Side-chain replacements in an antibody Fv directed at an archaeal DUF2226 protein

The starting design is an antibody Fv whose heavy chain (HC) and light chain (LC) sit across several strands and a short helical segment of a DUF2226 domain-containing protein from Archaea. All structures and effects on binding described here come from computation, not experiment.

Target sequence: MNLPSGNIVKQGLALKENDLKKTVQGLMEERFSGYLVLAIEGFDGFEEATLLFKKGFGVACVYEYLKFDITVISDLALAHCFNAAGASYGIIDIIQLSDLQVDMSIAFDEKIKLSTAFDKRGLDRFSVGKFDDSFAQKTLEEAVSSKQQHEFSKKDLFKKFGLGEMK

Starting design: VH: EVQLVESGGGLVQPGGSLRLSCATSGYSFKRLTLHWMRQAPGKGLEWVAGIHVDDGSTSYADSVKGRFTISVDKSKNTLYLQMNSLRAEDTAVYYCARGYVLGRATGLIILPVWGQGTLVTVSS VL: DIQMTQSPSSLSASVGDRVTITCRASQDISNLLNWYQQKPGKAPKLLIYYASTLRSGVPSRFSGSGSGTDYTLTISSLQPEDFATYYCQQSRSNVLTFGAGTKVEIK

Here is the predicted structure of the unmutated complex.
Amino acid sequence: MNLPSGNIVKQGLALKENDLKKTVQGLMEERFSGYLVLAIEGFDGFEEATLLFKKGFGVACVYEYLKFDITVISDLALAHCFNAAGASYGIIDIIQLSDLQVDMSIAFDEKIKLSTAFDKRGLDRFSVGKFDDSFAQKTLEEAVSSKQQHEFSKKDLFKKFGLGEMK
Amino acid sequence: EVQLVESGGGLVQPGGSLRLSCATSGYSFKRLTLHWMRQAPGKGLEWVAGIHVDDGSTSYADSVKGRFTISVDKSKNTLYLQMNSLRAEDTAVYYCARGYVLGRATGLIILPVWGQGTLVTVSS
Amino acid sequence: DIQMTQSPSSLSASVGDRVTITCRASQDISNLLNWYQQKPGKAPKLLIYYASTLRSGVPSRFSGSGSGTDYTLTISSLQPEDFATYYCQQSRSNVLTFGAGTKVEIK
């Protein structure tokens, strides 16, 4: 996903000191337009969530497994994002964009758009617990089965996760 | 596990050239940066050069600009450092490292995976 | 280039001691600073990134703090495996730079 530079509002907020749900709720209340980035050290490598806002509504989400070059998008990425909020250590960046910049970002990659605008009711449905490795494990299993990226070999996944050959 | 293996070190005369290689494996090139560091005997770490694998952009320490060239061959999963016009002060153990760029606005480069190093000696 | 001034250059300490290492940048680096540990004959290991975030698997006795130009690595209760050389590294510019290192030796 290509995002404009924007105006940095917050940079490097420690996840341990800055609850993600509360941070997102604040952005909703401010009618914020721009994006939030959460970077964590996850199950096996670094993971990064990006949540895009327009006028206080979440409108798009991407979740990246950087070691494996796997991208989860849209509504499923939102679930991965709030699982990541339970990580022990991480950083949050908040970057302001104009409404037009948000619209253009989605226009370049429409598949990342959430099926419905993510509002406070949607936010209230997420519970942030302890970081759950199964999100990463299932994603990696599905990626091996689909042969999506091919760069991370089946051998590496087999060694790391004990996955057998996929048929 | 990720494994980085440097090779190509050795003894070379001042003014000579040498090419270091670093085998990289098991990783995508997305958000990947690759780097060379060096450490002279009994001295501290010095960053030498880096490359963003996605777009090929490079950066160099002032001490090596114009003499060293960093490059990557994606088809061979190999990082190179071409060292020309070598000097005695280039004598060091050279490490390759795999880096990541964290945060789209922040752009923090971290170096979590290092090779074990290869020795370059520049001596008459 | 951004200069990184690290102090002390060396220190002697006993197991159980609290150890503090400082790193000062020649300009504001906005917490774009990492800490590494290096043992003799080994490659460096990343301990802390973004000034204060522990890498997974790093013991909680390690902590990082600071902002702007001044940063600190603290080992709350030194262990035998912590005798090593420690380096800070800035990532504010495209040209990365390391501090000169702090050697932590057994007293």

Numbering is sequential along each chain and follows no antibody scheme. Binder residues carry the prefix HC or LC, and residues without one belong to the target.

In CDR-H1, HC Lys30 forms salt bridges with Glu64 and Asp69, and HC Arg31 with Glu48 and Glu64. In CDR-H3, HC Gly103 hydrogen-bonds through its backbone to Glu48, while HC Arg104 reaches Met1 and Glu64. HC Leu102, HC Ile110 and the framework residue LC Tyr49 gather around Phe46. In CDR-L2, LC Tyr50 lies against Gln11, Gly12 and Ile91, and LC Arg55 pairs with Glu41. Each mutant is made from, and compared with, the best design so far, called the parent.

1. The binder is altered by HC Ser28Asn and HC Arg98Gln, and its predicted grip on the target stays about the same. HC Ser28 rests on Asp69 and HC Arg98 only grazes Lys67, while neither new residue holds a steady contact. HC Lys30 loses its bonds to Glu64 and Thr71, and HC Tyr100 gains packing on Phe46, which may compensate. The parent is retained.

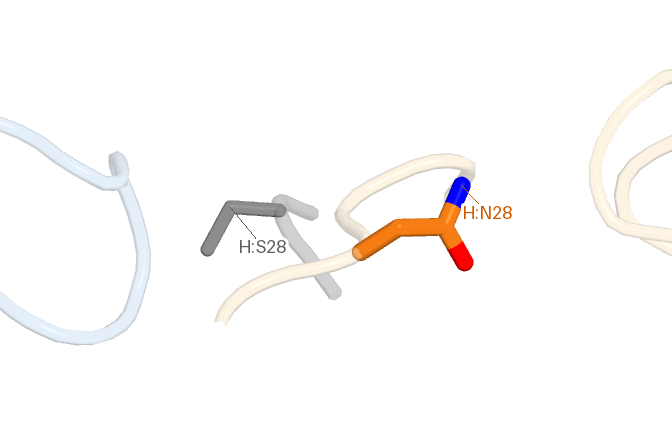
HC Ser28Asn, with the old binder laid onto the new pose, the old side chain gray and the new one orange; target residues, blue in other close-ups, are too distant to be drawn. The close-ups each come from a single predicted structure, whose polar contacts are dashed; the description keeps to bonds found in a majority of the models.

2. For HC Arg104Tyr with LC Arg55Asn, the predicted binding verdict is strongly unfavorable. The replacements remove the arginines that pair with Glu64 and Glu41, so reduced charge complementarity is a possible cause. The mutant cannot be placed reliably on the target, however, leaving no new contacts to support that reading. Neither replacement is kept.

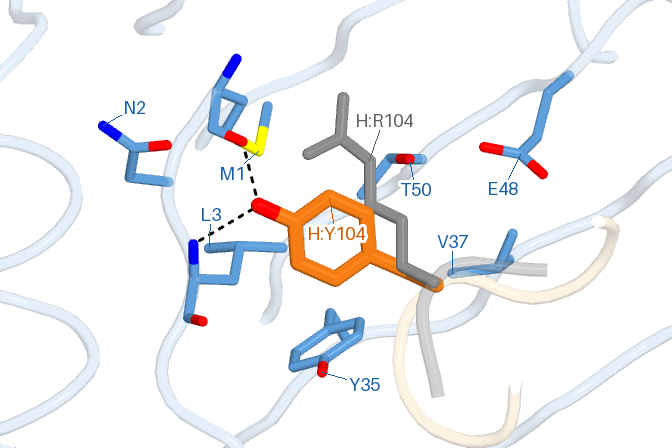
HC Arg104Tyr, shown with target residues including Met1, Tyr35, Val37 and Glu48.

3. When HC Leu102Asp and HC Ala105Ile are introduced into the parent, predicted binding is greatly weakened. In the parent, HC Leu102 lies on Phe46, and HC Ala105 fits against Ile8 and Ile95. A carboxylate would plausibly suit the aromatic surface poorly, and isoleucine could crowd the space that alanine occupies. The mutant's pose is too uncertain to separate these possibilities, and the parent stands.

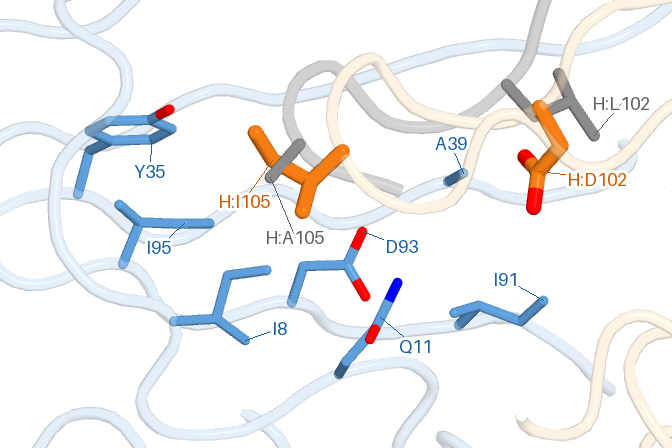
HC Leu102Asp and HC Ala105Ile, shown with target residues including Ile8, Ile91, Asp93 and Ile95.

4. The binder receives HC Leu102His and HC Gly103Tyr, and its modelled grip is loosened sharply. Histidine makes the side chain facing Phe46 more polar, while tyrosine adds a bulky ring where the backbone bonds to Glu48. Either might disturb the seating of CDR-H3, but no dependable pose emerges to show how. The starting design remains the parent.

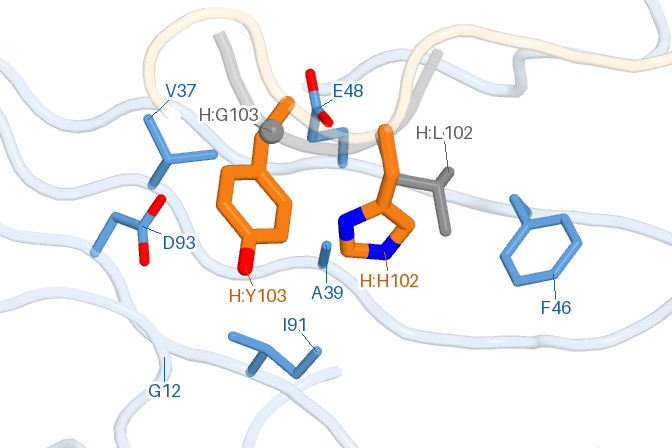
HC Leu102His and HC Gly103Tyr, shown with target residues including Val37, Phe46, Glu48 and Asp93.

5. For HC Gly103Lys with HC Arg104Leu, the computed verdict on binding is strongly favorable. The pose shifts, and HC Lys103 takes over the Glu64 salt bridge and the hydrogen bond to the Met1 backbone from HC Arg104. It also keeps the backbone bond to Glu48 and packs against that residue and Val37. HC Leu104 settles on Ala39, Ile91 and Asp93. In CDR-H1, HC Tyr27 moves from Lys67 to Lys160, HC Ser28 moves from Asp69 to Leu66 and Lys67, and HC Lys30 releases Glu64. The pair appears to preserve the charge pairing while covering a largely nonpolar patch of the strands, although neither replacement is tested alone. This mutant becomes the parent.

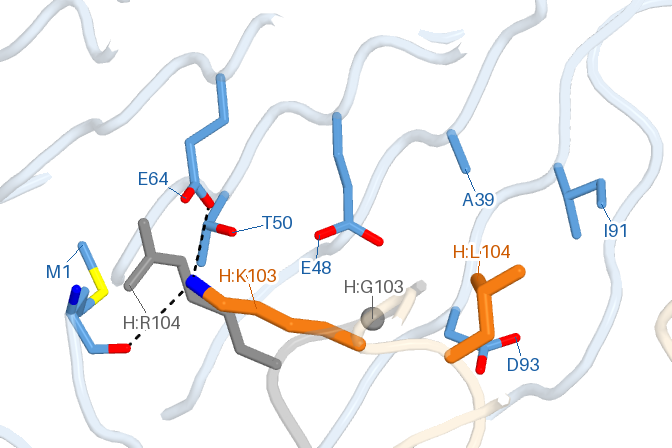
HC Gly103Lys and HC Arg104Leu, with the old binder laid onto the new pose, near target residues including Met1, Ala39, Glu48, Glu64 and Ile91.

6. When HC Lys103Asn and LC Tyr49Phe are introduced, binding is predicted to weaken. HC Asn103 keeps the backbone bond to Glu48 and gains a hydrogen bond to Asp93, but the links to Glu64 and Met1 disappear. LC Phe49 touches Phe46 and Ile91 just as the tyrosine does. The pose shifts, and HC Tyr27 and HC Ser28 lose contacts. The missing salt bridge is a likely contributor, since asparagine is short and uncharged. The parent is kept.

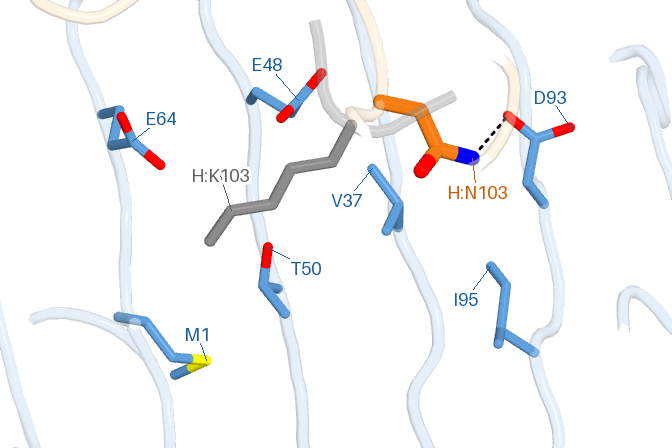
HC Lys103Asn, shown with target residues including Met1, Val37, Glu48, Glu64 and Asp93.

7. The binder is altered by HC Tyr27Trp and HC Lys30Asn, leaving its predicted grip much as it was. HC Tyr27 packs against Lys160, which the tryptophan only brushes. HC Asn30 exchanges the lysine's packing on Asp69 for a hydrogen bond to Glu64. These exchanges, with a few packing changes elsewhere, seem to balance, and neither replacement is carried forward.

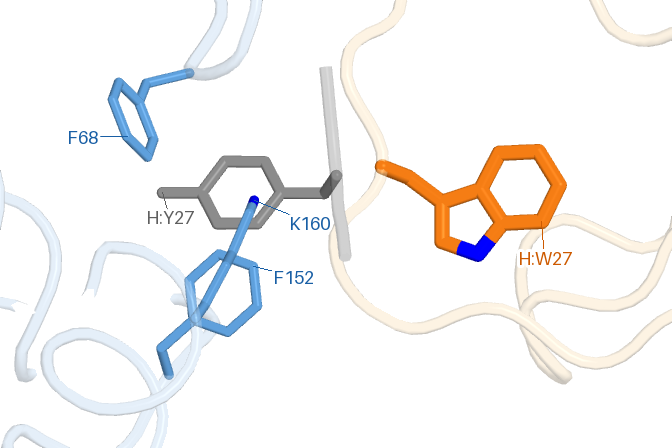
HC Tyr27Trp, shown with target residues Phe68, Phe152 and Lys160.

8. For HC Phe29Met with HC Tyr100Trp, the predicted verdict is neutral. HC Met29, like the phenylalanine, makes only glancing contact with Asp69. HC Trp100 covers the same helical residues as the tyrosine, Leu66 and Lys67, suggesting that either aromatic ring serves there. The parent is unchanged.

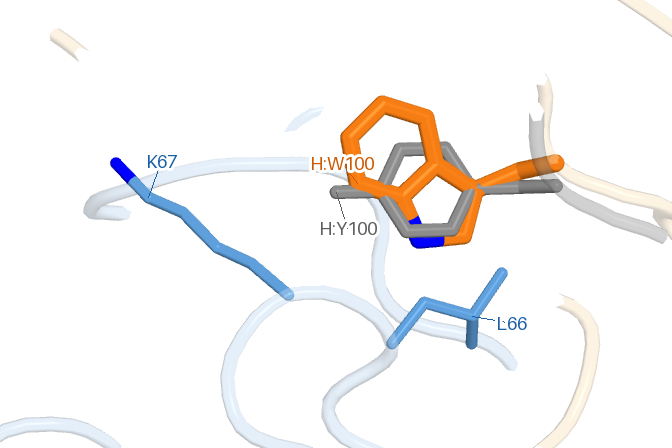
HC Tyr100Trp, shown with target residues Leu66 and Lys67.

9. When HC Phe29Ser and HC Ile110Val enter the parent, predicted binding improves. Whereas HC Phe29 scarcely reaches Asp69, the serine packs against it and hydrogen-bonds to the Leu66 backbone. HC Val110 maintains the contact with Phe46. HC Lys30 gains a salt bridge with Asp69 and HC Tyr27 meets Phe68, although HC Ser28 lets go of Leu66 and Lys67, and HC Lys103 of Val37. A small polar residue may help CDR-H1 settle against the helix, but a contribution from the valine cannot be excluded. Both replacements pass into the new parent.

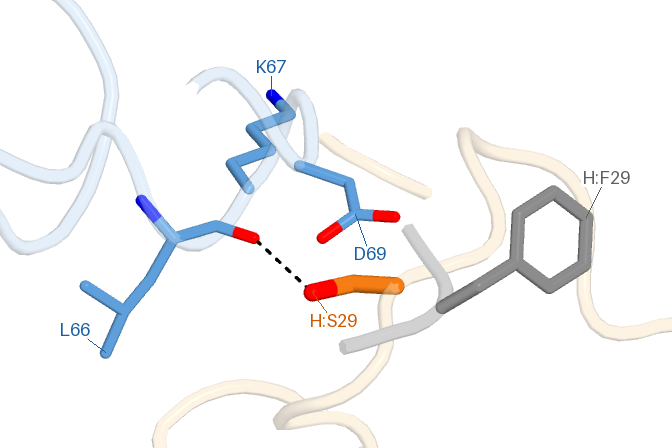
HC Phe29Ser, shown with target residues Leu66, Lys67 and Asp69.

10. The binder receives LC Asn31His and LC Tyr49Met, and its modelled grip is essentially unchanged. LC His31 keeps the asparagine's packing on Gln11 and adds a hydrogen bond to it, with no evident net benefit. LC Met49 takes the tyrosine's place against Phe46, so that contact may not require a ring. The parent is retained.

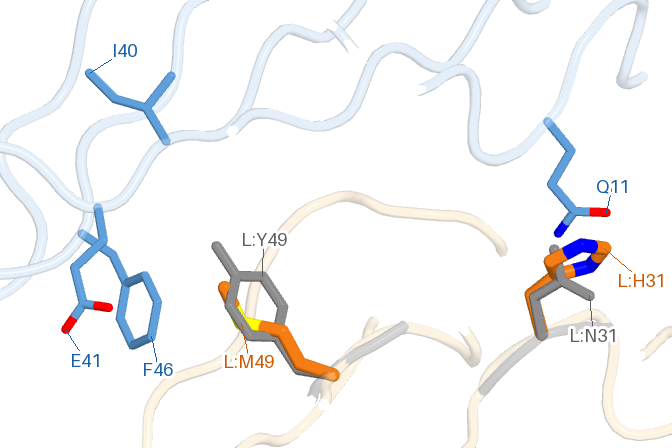
LC Asn31His and LC Tyr49Met, shown with target residues Gln11, Ile40, Glu41 and Phe46.

11. For HC Arg31Trp with HC Tyr100Trp, the computed binding verdict is unfavorable. HC Trp31 lies against Glu64 and Leu66 but cannot reproduce the arginine's salt bridges with Glu48 and Glu64. HC Trp100 retains Leu66 and Lys67 and also reaches Phe46. Because HC Tyr100Trp is tolerated in mutant 8, the lost charge is the likelier cause, though that mutant has a different parent and partner replacement. Neither change is adopted.

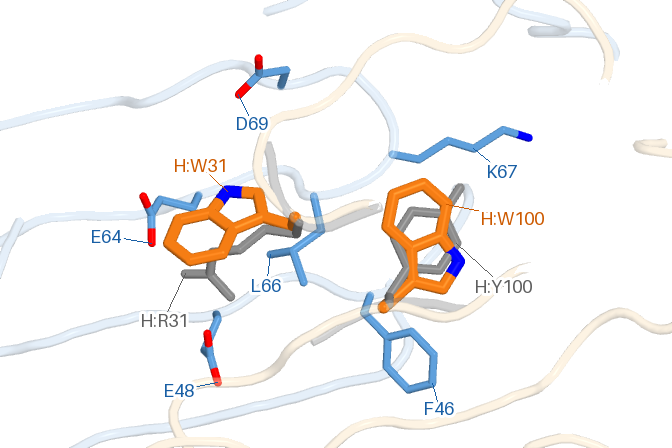
HC Arg31Trp and HC Tyr100Trp, shown with target residues including Phe46, Glu48, Glu64 and Leu66.

12. When HC Leu104Lys and LC Ser30Asn are introduced, predicted binding is greatly weakened. HC Lys104 leaves the leucine's site on Ala39, Ile91 and Asp93 and merely skims Met1, Asn2 and Glu48. HC Lys103 moves toward the vacated site, pairing with Asp93 in place of Glu64. LC Asn30 keeps the backbone bond to Gln11 and adds another hydrogen bond to it. The penalty therefore probably arises in CDR-H3, where a charged residue substitutes poorly for leucine's nonpolar packing. The parent stands.

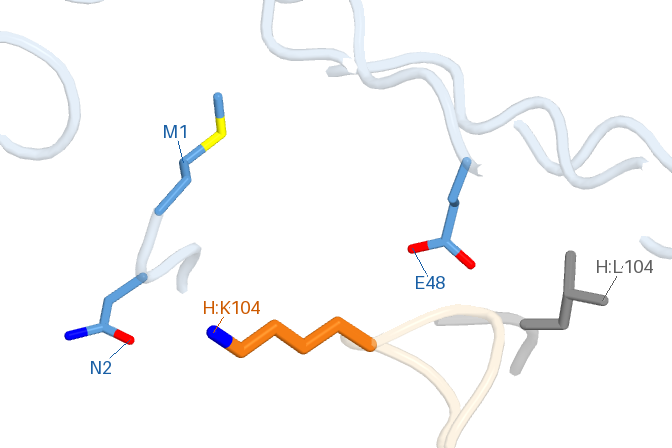
HC Leu104Lys, with the old binder laid onto the new pose, near target residues Met1, Asn2 and Glu48.

13. The binder is altered by HC Val110Met and LC Tyr50Arg, and its predicted grip is loosened sharply. HC Met110 still touches Phe46. LC Arg50 stays against Gln11 and Ile91 and forms a salt bridge with Asp93, but lacks the tyrosine's hydrogen bond to Gln11 and its packing on Gly12 and Asp93. HC Lys30 also loses its bonds to Asp69. The new charge pair may be a poor exchange for a closely fitted ring, or the longer methionine may unsettle the interface. Both replacements are dropped.

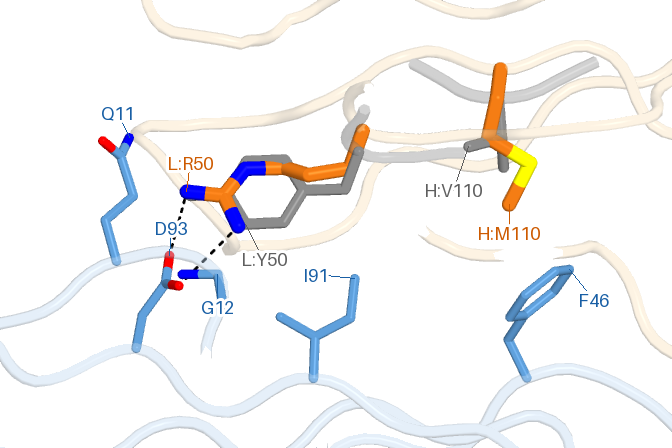
HC Val110Met and LC Tyr50Arg, shown with target residues Gln11, Gly12, Phe46, Ile91 and Asp93.

14. For HC Arg31His with HC Tyr100Leu, the predicted verdict is unfavorable. HC His31 remains on Leu66 but offers only a hydrogen bond to Glu64 in place of the arginine's salt bridges. HC Leu100 contacts Phe46 instead of Leu66 and Lys67. HC Lys30 switches from Asp69 to Glu64 and HC Lys103 gains a salt bridge with Glu48, which apparently does not make up for the losses at the two replaced positions. The parent is kept.

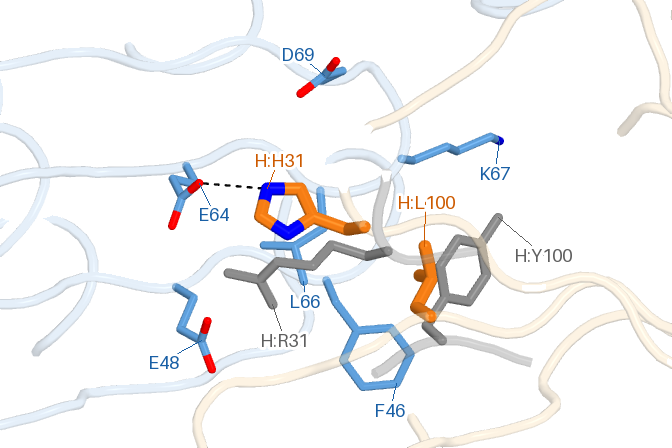
HC Arg31His and HC Tyr100Leu, shown with target residues including Phe46, Glu48, Glu64, Leu66 and Lys67.

15. When HC Arg31Val and LC Ser30Thr enter the parent, binding is predicted to be much weaker. HC Val31 keeps only the Leu66 contact, giving up Glu48 and Glu64, and HC Lys30 loses its packing and salt bridge with Asp69. LC Thr30 makes the same backbone bond to Gln11 as the serine. Together with mutants 11 and 14, this points to the loss of arginine's charge and reach, although no mutant changes that position alone. The parent is retained.

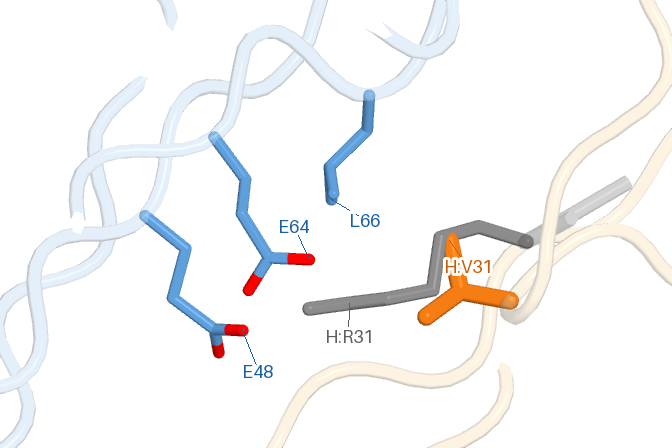
HC Arg31Val, shown with target residues Glu48, Glu64 and Leu66.

The best design overall is mutant 9, which carries HC Phe29Ser, HC Gly103Lys, HC Arg104Leu and HC Ile110Val. Its predicted binding is far better than that of the starting design, and its interface is modelled with confidence.

Final design: VH: EVQLVESGGGLVQPGGSLRLSCATSGYSSKRLTLHWMRQAPGKGLEWVAGIHVDDGSTSYADSVKGRFTISVDKSKNTLYLQMNSLRAEDTAVYYCARGYVLKLATGLIVLPVWGQGTLVTVSS VL: DIQMTQSPSSLSASVGDRVTITCRASQDISNLLNWYQQKPGKAPKLLIYYASTLRSGVPSRFSGSGSGTDYTLTISSLQPEDFATYYCQQSRSNVLTFGAGTKVEIK

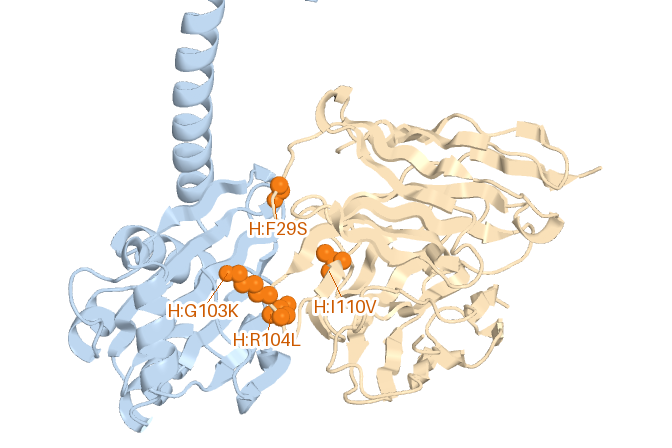
The whole final complex, with the target pale blue, the binder pale orange and the side chains that differ from the start as orange spheres.

The predictions favor a binder that meets the acidic pair Glu48 and Glu64 with long, positively charged side chains, here HC Arg31 and HC Lys103. Beside them, they favor an aliphatic residue, HC Leu104, on Ala39 and Ile91. Phe46 is covered by the hydrophobic surfaces of HC Leu102, HC Val110, HC Pro112 and LC Tyr49. LC Tyr50 combines ring packing with hydrogen bonds to Gln11 and Asp93, and LC Arg55 supplies a positive partner for Glu41. Near the helix, the preferred arrangement has the small, polar HC Ser29 at the Leu66 backbone, HC Lys30 at Asp69 and an aromatic residue at HC position 100. HC position 27 and LC positions 31 and 49 appear more permissive.

Because the replacements come in pairs, these preferences for single positions remain inferences. On that basis, the predictions argue against removing the positive charge at HC positions 31 and 103 or LC position 55, placing polar or acidic residues at HC position 102, and putting a charged residue or tyrosine at HC position 104. They also argue against trading the ring of LC Tyr50 for arginine, even though that creates a salt bridge.